The target is a bacterial DUF7710 domain-containing protein.

Target sequence: MIKVNMEEIWVFNGAMARFPSGIFFSLDNAKDWIKENRLTGVLTKYPVNKGVYDWAIENNFFCAIEDKHKTPSFIGGFTCASMEHLHFEDGVED

Starting antibody Fv, numbered sequentially along each chain: VH: QVQLVQSGAEVKKPGASVKVSCKAFGYTSLLALIHWVRQAPGQGLEWVGWIEIGNGMINYAQKFQGRVTMTRDTSISTAYMELSRLRSDDTAVYYCARSENIRMKRMIWGQGTMVTVSS VL: DIQMTQSPSSVSASVGDRVTIACRASESISNYVNWYQQRPGKAPQLLIYAASNLRSGVPSRFSGSGSGTDFTLTINSLQPEDFATYYCQQNYNFTLTFGGGTKLEIK

The predicted pose of the binder on its target:
Amino acid sequence: MIKVNMEEIWVFNGAMARFPSGIFFSLDNAKDWIKENRLTGVLTKYPVNKGVYDWAIENNFFCAIEDKHKTPSFIGGFTCASMEHLHFEDGVED
Amino acid sequence: QVQLVQSGAEVKKPGASVKVSCKAFGYTSLLALIHWVRQAPGQGLEWVGWIEIGNGMINYAQKFQGRVTMTRDTSISTAYMELSRLRSDDTAVYYCARSENIRMKRMIWGQGTMVTVSS
Amino acid sequence: DIQMTQSPSSVSASVGDRVTIACRASESISNYVNWYQQRPGKAPQLLIYAASNLRSGVPSRFSGSGSGTDFTLTINSLQPEDFATYYCQQNYNFTLTFGGGTKLEIK
């Protein structure tokens, strides 16, 4: 049986892009693709089958204290700098 | 390549407030923190606090609790630090600095904003 | 807040000298220490992260060591551009605390 939840999922967002342009199981494959195309942007490890908001709270990276922290727009737009991520410039990791 | 450009120098009287801006130019990511660090003339660096860009979470140094407010506007890539009830010992250069997280090797500093508090 | 006690507060040294700067944390912080260089009139620049890792582009004459509560920055064979003020900084518990700084002056 092939499991859909592999060890990690990496999502690439190009500089100035509003949407991700690549999703990878393999960090090495993602790095190769970024290098080959001389891409500038951020490659972020995402939790699988769990929203970033829930993941951040579960891991004590965020506390939802105020009512504004519980609104749909806040949850839906949530991100967290504690997510593992790598920056690239012209295909080269910073 | 990101550059941080801060607002210009300010002269204030005791009891007033000051709001310093820090605008990011170039590629930016929401996976970042903006720190505020000040330095009084001839003195060392003093951390004021940070704001996490992606979620607005703040953490202030205990010394500044109740007097500092940090905000950001992601639509214009700008962070702000407001310090109220100013006194003469708040005279300092105020720096913003961007980091991707506490342990990231990448750290980019603004040019600093001189805030002078005098009668 | 975790206190960072830095010593000495100033050092007079000559080009070619070896200088060691110490920093002590008020509690164990593993290796979560950065070192910064600040030249007069300039913003600080990161030299070393995680106690011992040189930032890209930093000369190999700089080195850092330590873990727990005691940390050192060493500059081997001082160059004219190294005369600046140096700060340690903890980043262990989501707060940041700087040491008081060490001014390195030409003798």

Every structure here is predicted, and every binding outcome is computed from those structures rather than measured.

The first trial is heavy L31M+E52D+E100S. In the starting template, heavy L31 lies against target T44, T79, A81 and H85, heavy E52 against target C80 and A81, and heavy E100 against target H85 and H87. Predicted binding is essentially unchanged. The methionine reaches target C80, M83 and H87, while the two shortened residues keep backbone hydrogen bonds but lose packing, so gains and losses may cancel. The edits are not kept.

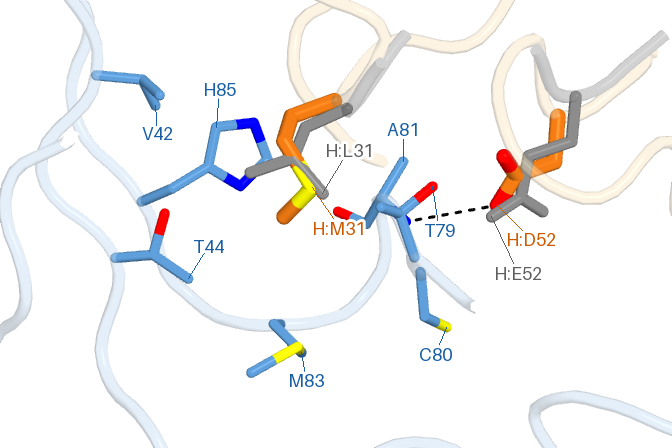
Heavy L31M+E52D near target T44, A81 and H85, with old side chains gray, new ones orange and target residues blue. Dashes in these pictures mark polar contacts in a single prediction; the discussion ignores those that don't recur across predictions.

Heavy N55M+E100L+N101Y follows. Heavy N55 touches target F62 and F78 and hydrogen-bonds to the target T79 backbone, heavy E100 meets the two target histidines, and heavy N101 grazes target A81. The variant is predicted to bind far more weakly. It has no reliable pose, though losing the heavy N55 hydrogen bond may contribute.

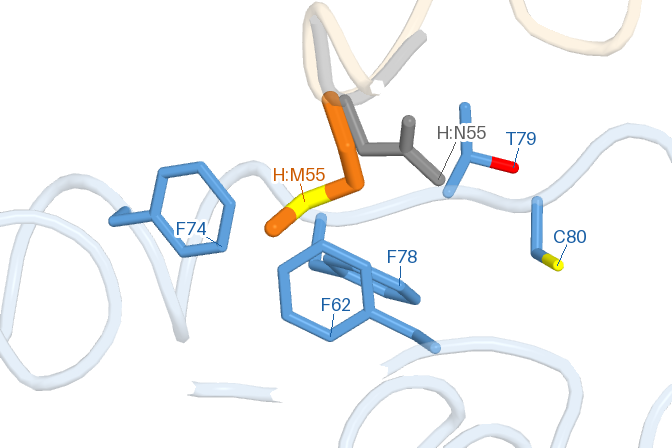
Heavy N55M, overlaid on the template's pose, near target F62, F78 and T79.

Heavy E52F+M57K replaces a glutamate bonded to the target A81 backbone and a methionine resting on target F62. The pair is computed to be strongly unfavorable. No dependable complex emerges, but phenylalanine cannot supply that side-chain hydrogen bond, and lysine would bring charge to a nonpolar contact.

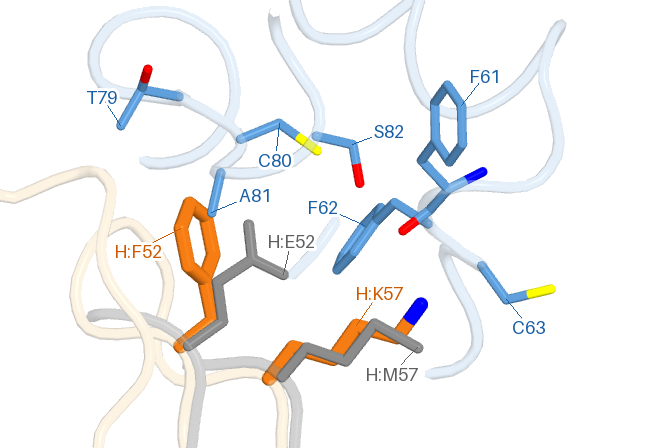
Heavy E52F+M57K, overlaid on the template's pose, near target F62 and A81.

In heavy S29M+N55S, the original serine touches target V42 and the asparagine meets target F62, F78 and T79. This design is predicted to bind much more weakly, and its placement is uncertain. Both replacements of heavy N55 accompany large losses, suggesting that its amide fits closely, although neither is tested alone.

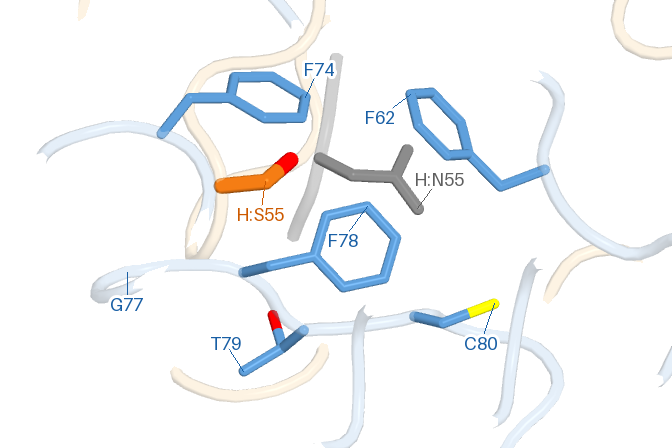
Heavy N55S beside target F62, F78 and T79.

The next trial is heavy E52D+E100P+I102T. Heavy E52 contacts target C80 and A81, heavy E100 contacts target H85 and H87, and heavy I102 has no stable partner. The variant is predicted to bind more tightly and becomes the template. Heavy D52 retains the bond to target A81, and heavy P100 rests against target H87 and D94. Heavy T102 touches target E84 and hydrogen-bonds to the target H85 backbone through both its backbone and its hydroxyl, while heavy N101 gains target L86. Closer pairing of CDR-H3 with this target strand is a likely reason, with proline perhaps steadying the loop, but no edit is isolated.

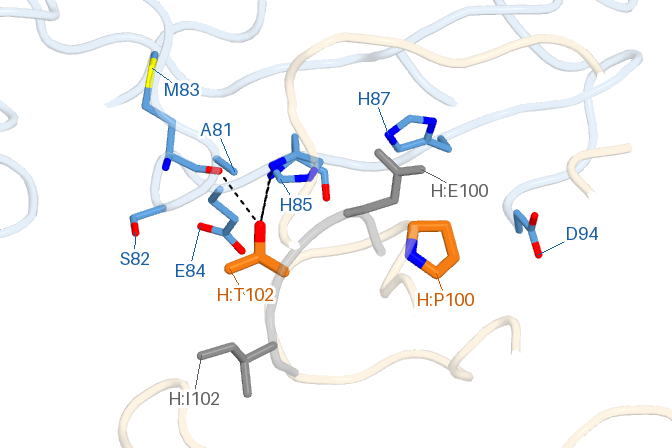
Heavy E100P+I102T near target E84, H85, H87 and D94.

Heavy R98H+P100H changes an arginine that skims target H87 and the proline against target H87 and D94. The result is computed to be unfavorable. Heavy H100 contacts target H85 and H87, but heavy N101 loses target L86, and heavy T102 loses target E84 and its backbone pairing with target H85. The edits appear to disturb the neighboring part of the loop.

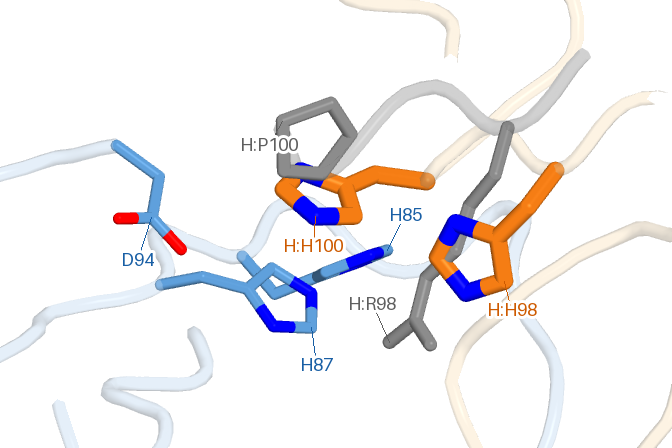
Heavy R98H+P100H near target H85, H87 and D94.

Heavy Y27W+G54A+R98D alters a tyrosine lying on target A15 and G41, a glycine just reaching target T79, and the arginine near target H87. It is predicted to bind more weakly. Heavy A54 meets target T79 and heavy T28 picks up target A15 and T40, but heavy W27 and D98 make no lasting contact. Packing against target V42 and H87 declines and heavy R106 loses its salt bridge to target D94, which may outweigh the gains.

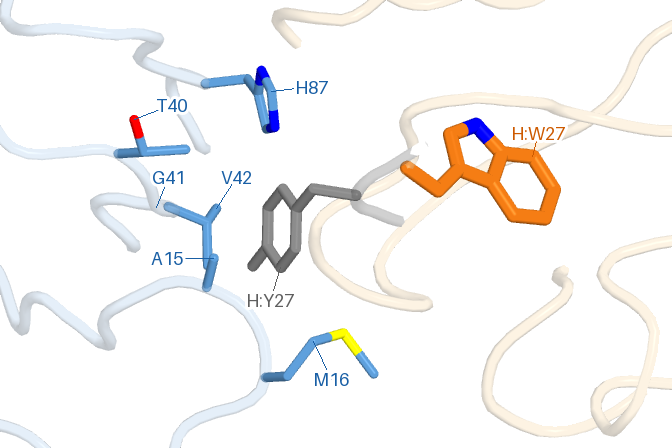
Heavy Y27W near target A15, T40 and G41.

In the template for heavy M57L+N101S+K105H, the methionine touches target F62, the asparagine contacts target L86 and bonds to the target D94 backbone, and the lysine forms a salt bridge with target E93. The combination is computed to be highly unfavorable. No pose is trustworthy, so the loss of polar links to the target's acidic end is only a possible cause.

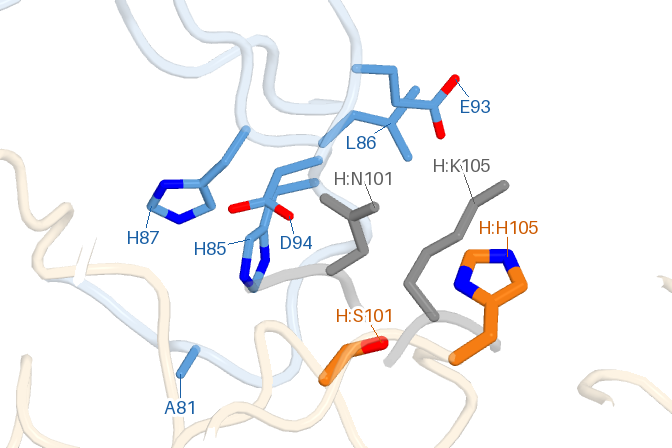
Heavy N101S+K105H, overlaid on the template's pose, near target L86, E93 and D94.

Light R55Q edits a CDR-L2 residue with no persistent target contact. The variant is predicted to bind more tightly and is adopted as the template. The glutamine also stays off the target, while heavy R103 gains contact with target W10. Any effect is presumably indirect, since local contacts do not explain it.

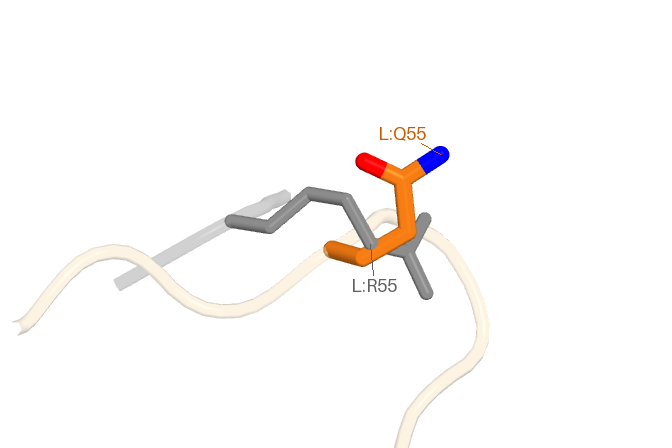
Light R55Q, with no target residue close enough to draw.

Heavy T28I+L31M replaces a threonine without a steady partner and the leucine against target T44, C80 and H85. Computed binding stays about level, and the template stands. Heavy I28 remains unengaged, and heavy M31 adds target V42, A81 and H87. However, heavy N101 loses two hydrogen bonds and heavy R103 leaves target W10, possibly offsetting that gain.

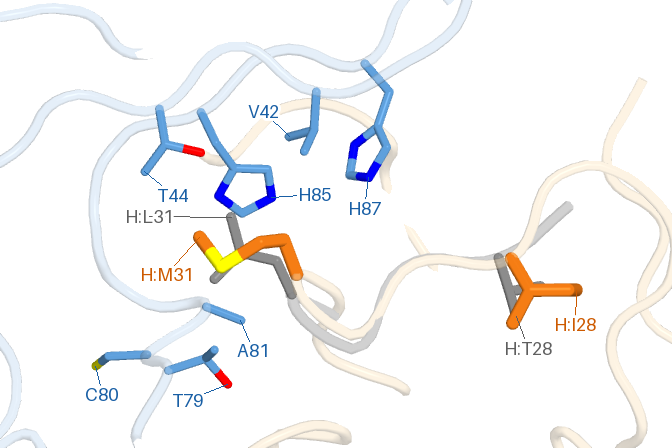
Heavy T28I+L31M near target V42, T44, C80 and H85.

Heavy L31I+P100I substitutes the same leucine and the proline beside target H87 and D94. This variant is predicted to bind far more weakly, with no reliable placement. Isoleucine branches close to the backbone, which may suit either site poorly, and it lacks proline's restraint on the loop.

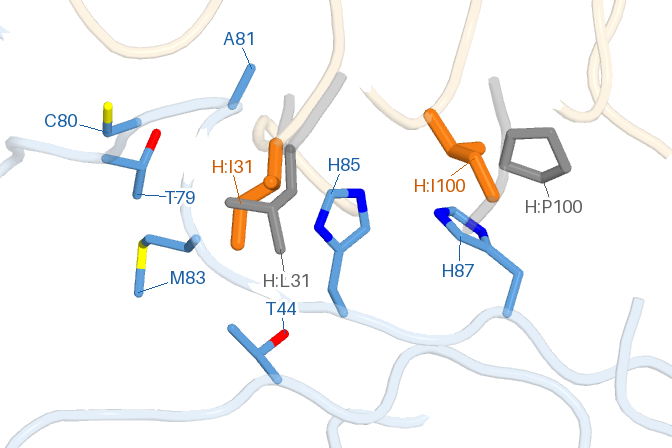
Heavy L31I+P100I near target T44, C80, H85 and H87.

With heavy L31R+N101V, the leucine on target T44, C80 and H85 changes alongside the asparagine bonded to the backbone of target H87 and D94. The edits are computed to be very unfavorable. The pose is unresolved, but burying a charge and removing the amide's hydrogen bonds are both plausible costs.

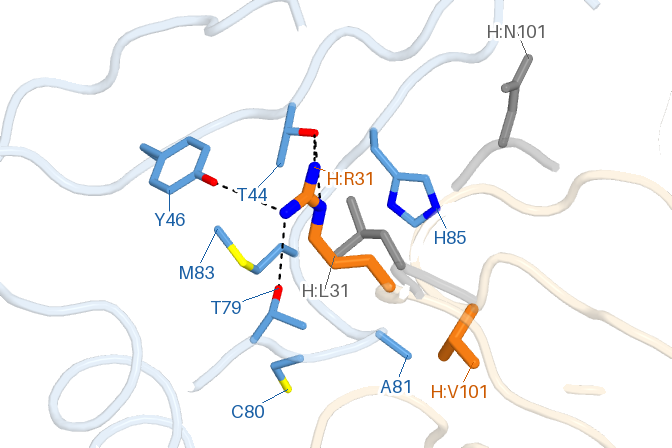
Heavy L31R+N101V near target T44, C80 and H85.

Heavy L31T changes only the leucine that meets target T44, C80 and H85. The design is predicted to bind much more weakly. Threonine keeps the backbone hydrogen bond to target H85 and touches target A81 and H85, but misses target T44 and C80. Given that methionine is tolerated, the site seems to need a longer nonpolar side chain.

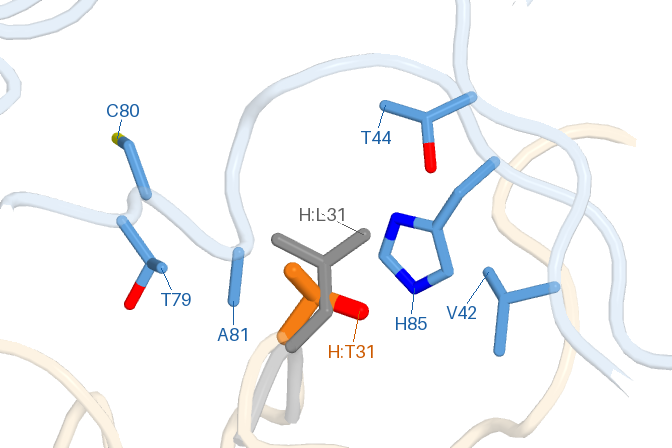
Heavy L31T among target T44, C80, A81 and H85.

Heavy S29T+G54D involves two marginal contacts, the serine with target V42 and H87 and the glycine with target T79. It is computed to be strongly unfavorable. Heavy T29 has no steady partner and heavy D54 lies against target T79, while heavy N101 loses its bond to target H87 and heavy R103 leaves target W10. A carboxylate may be costly so close to the target, though the edits cannot be separated.

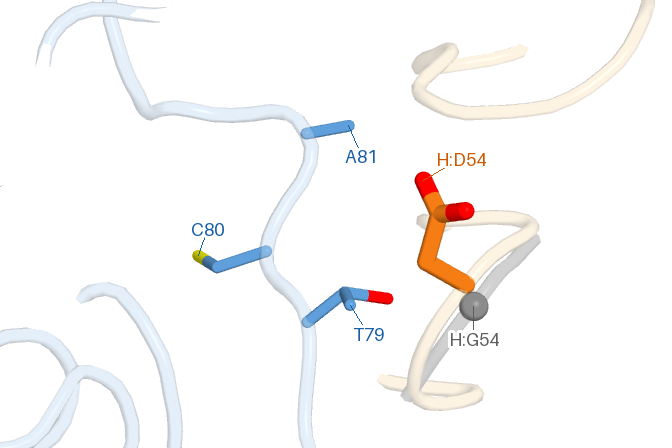
Heavy G54D beside target T79, C80 and A81.

Light V33L changes a CDR-L1 residue that does not engage the target. Predicted binding hardly moves, and the edit is not kept. The leucine likewise makes no contact, and a hydrogen bond to the target H87 backbone is gained at heavy P100 and lost at heavy N101, perhaps an even trade.

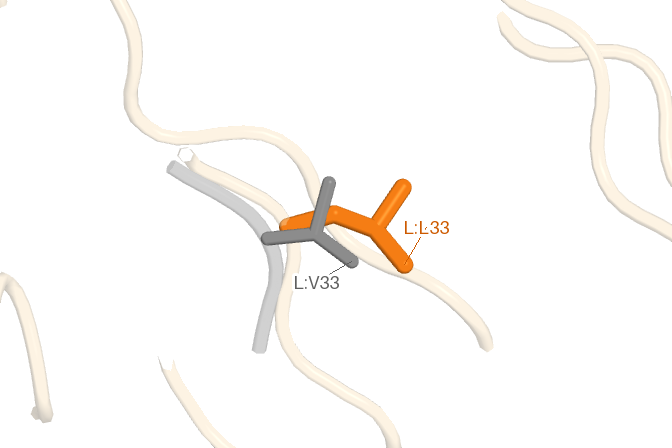
Light V33L, with no target residue within drawing range.

In heavy Y27S+A32S, the original tyrosine rests on target A15 and the alanine brushes target A81. The variant is predicted to bind more weakly. Heavy S32 keeps its faint contact, whereas heavy S27 loses target A15. Tryptophan also disengages here, suggesting that tyrosine's particular shape matters.

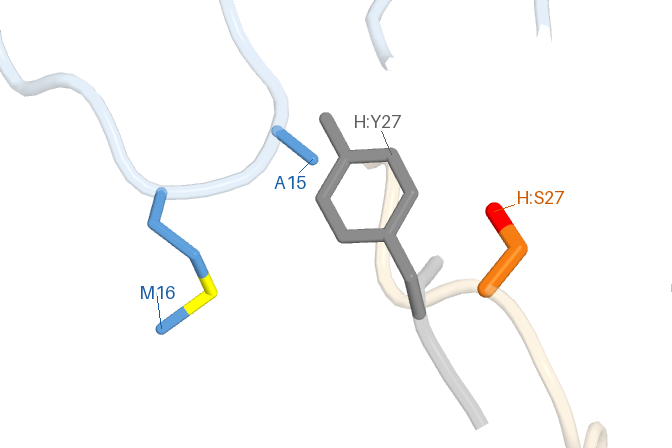
Heavy Y27S near target A15 and M16.

Heavy M107Y + light F94N replaces a methionine with no stable target contact and a phenylalanine now against target S82. The pair is computed to be favorable and is carried forward. Neither new residue holds a target contact, but heavy S29 gains a hydrogen bond to target H87 and heavy R103 reaches target L27. The loops may settle differently, although the contacts do not show which edit is responsible.

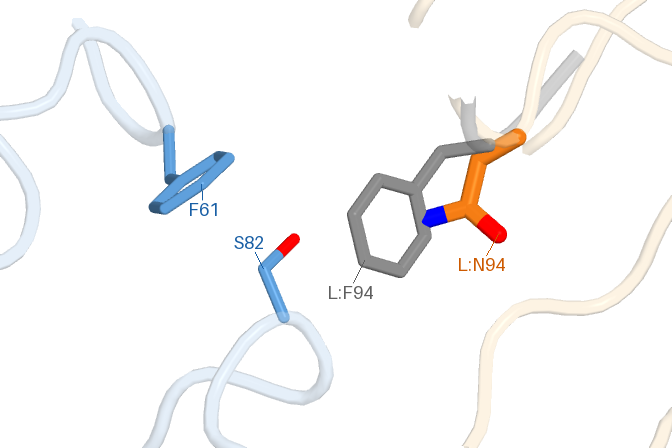
Light F94N near target F61 and S82.

The best design overall carries heavy E52D+E100P+I102T+M107Y and light R55Q+F94N. It has a confidently modelled interface and is predicted to bind far more tightly than the start.

Final sequence: VH: QVQLVQSGAEVKKPGASVKVSCKAFGYTSLLALIHWVRQAPGQGLEWVGWIDIGNGMINYAQKFQGRVTMTRDTSISTAYMELSRLRSDDTAVYYCARSPNTRMKRYIWGQGTMVTVSS VL: DIQMTQSPSSVSASVGDRVTIACRASESISNYVNWYQQRPGKAPQLLIYAASNLQSGVPSRFSGSGSGTDFTLTINSLQPEDFATYYCQQNYNNTLTFGGGTKLEIK

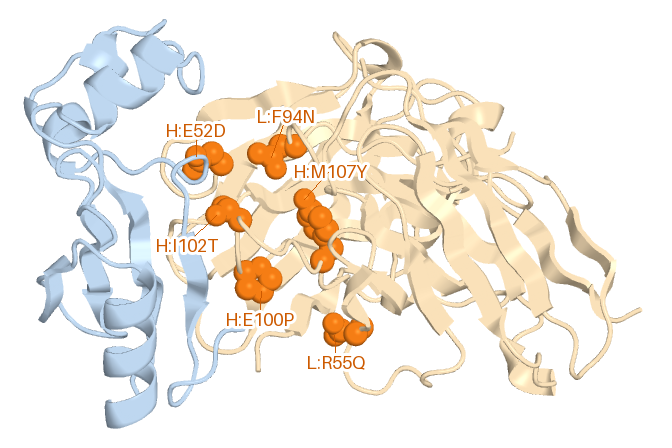
The final complex, with the target pale blue, the binder pale orange and side chains that differ from the start as orange spheres.

The predictions favor a binder whose CDR-H3 follows target E84 through H87: a rigid proline at heavy 100, a hydrogen-bonding asparagine and threonine at heavy 101 and 102, and an arginine at heavy 103 that forms a salt bridge with target E84. They also favor leucine or methionine at heavy 31, against target C80 and H85. Around this core, the preferred residues are tyrosine at heavy 27, a carboxylate at heavy 52 for the target A81 backbone, and asparagine and methionine at heavy 55 and 57 against target F62. Most of these preferences rest on combined edits, and the retained light-chain edits make no steady target contact.

The predictions argue against a short polar residue at heavy 31. Less certainly, they also disfavor isoleucine or arginine there, enlarging heavy S29 or G54, and replacing heavy Y27, N55, M57, R98, P100 or N101.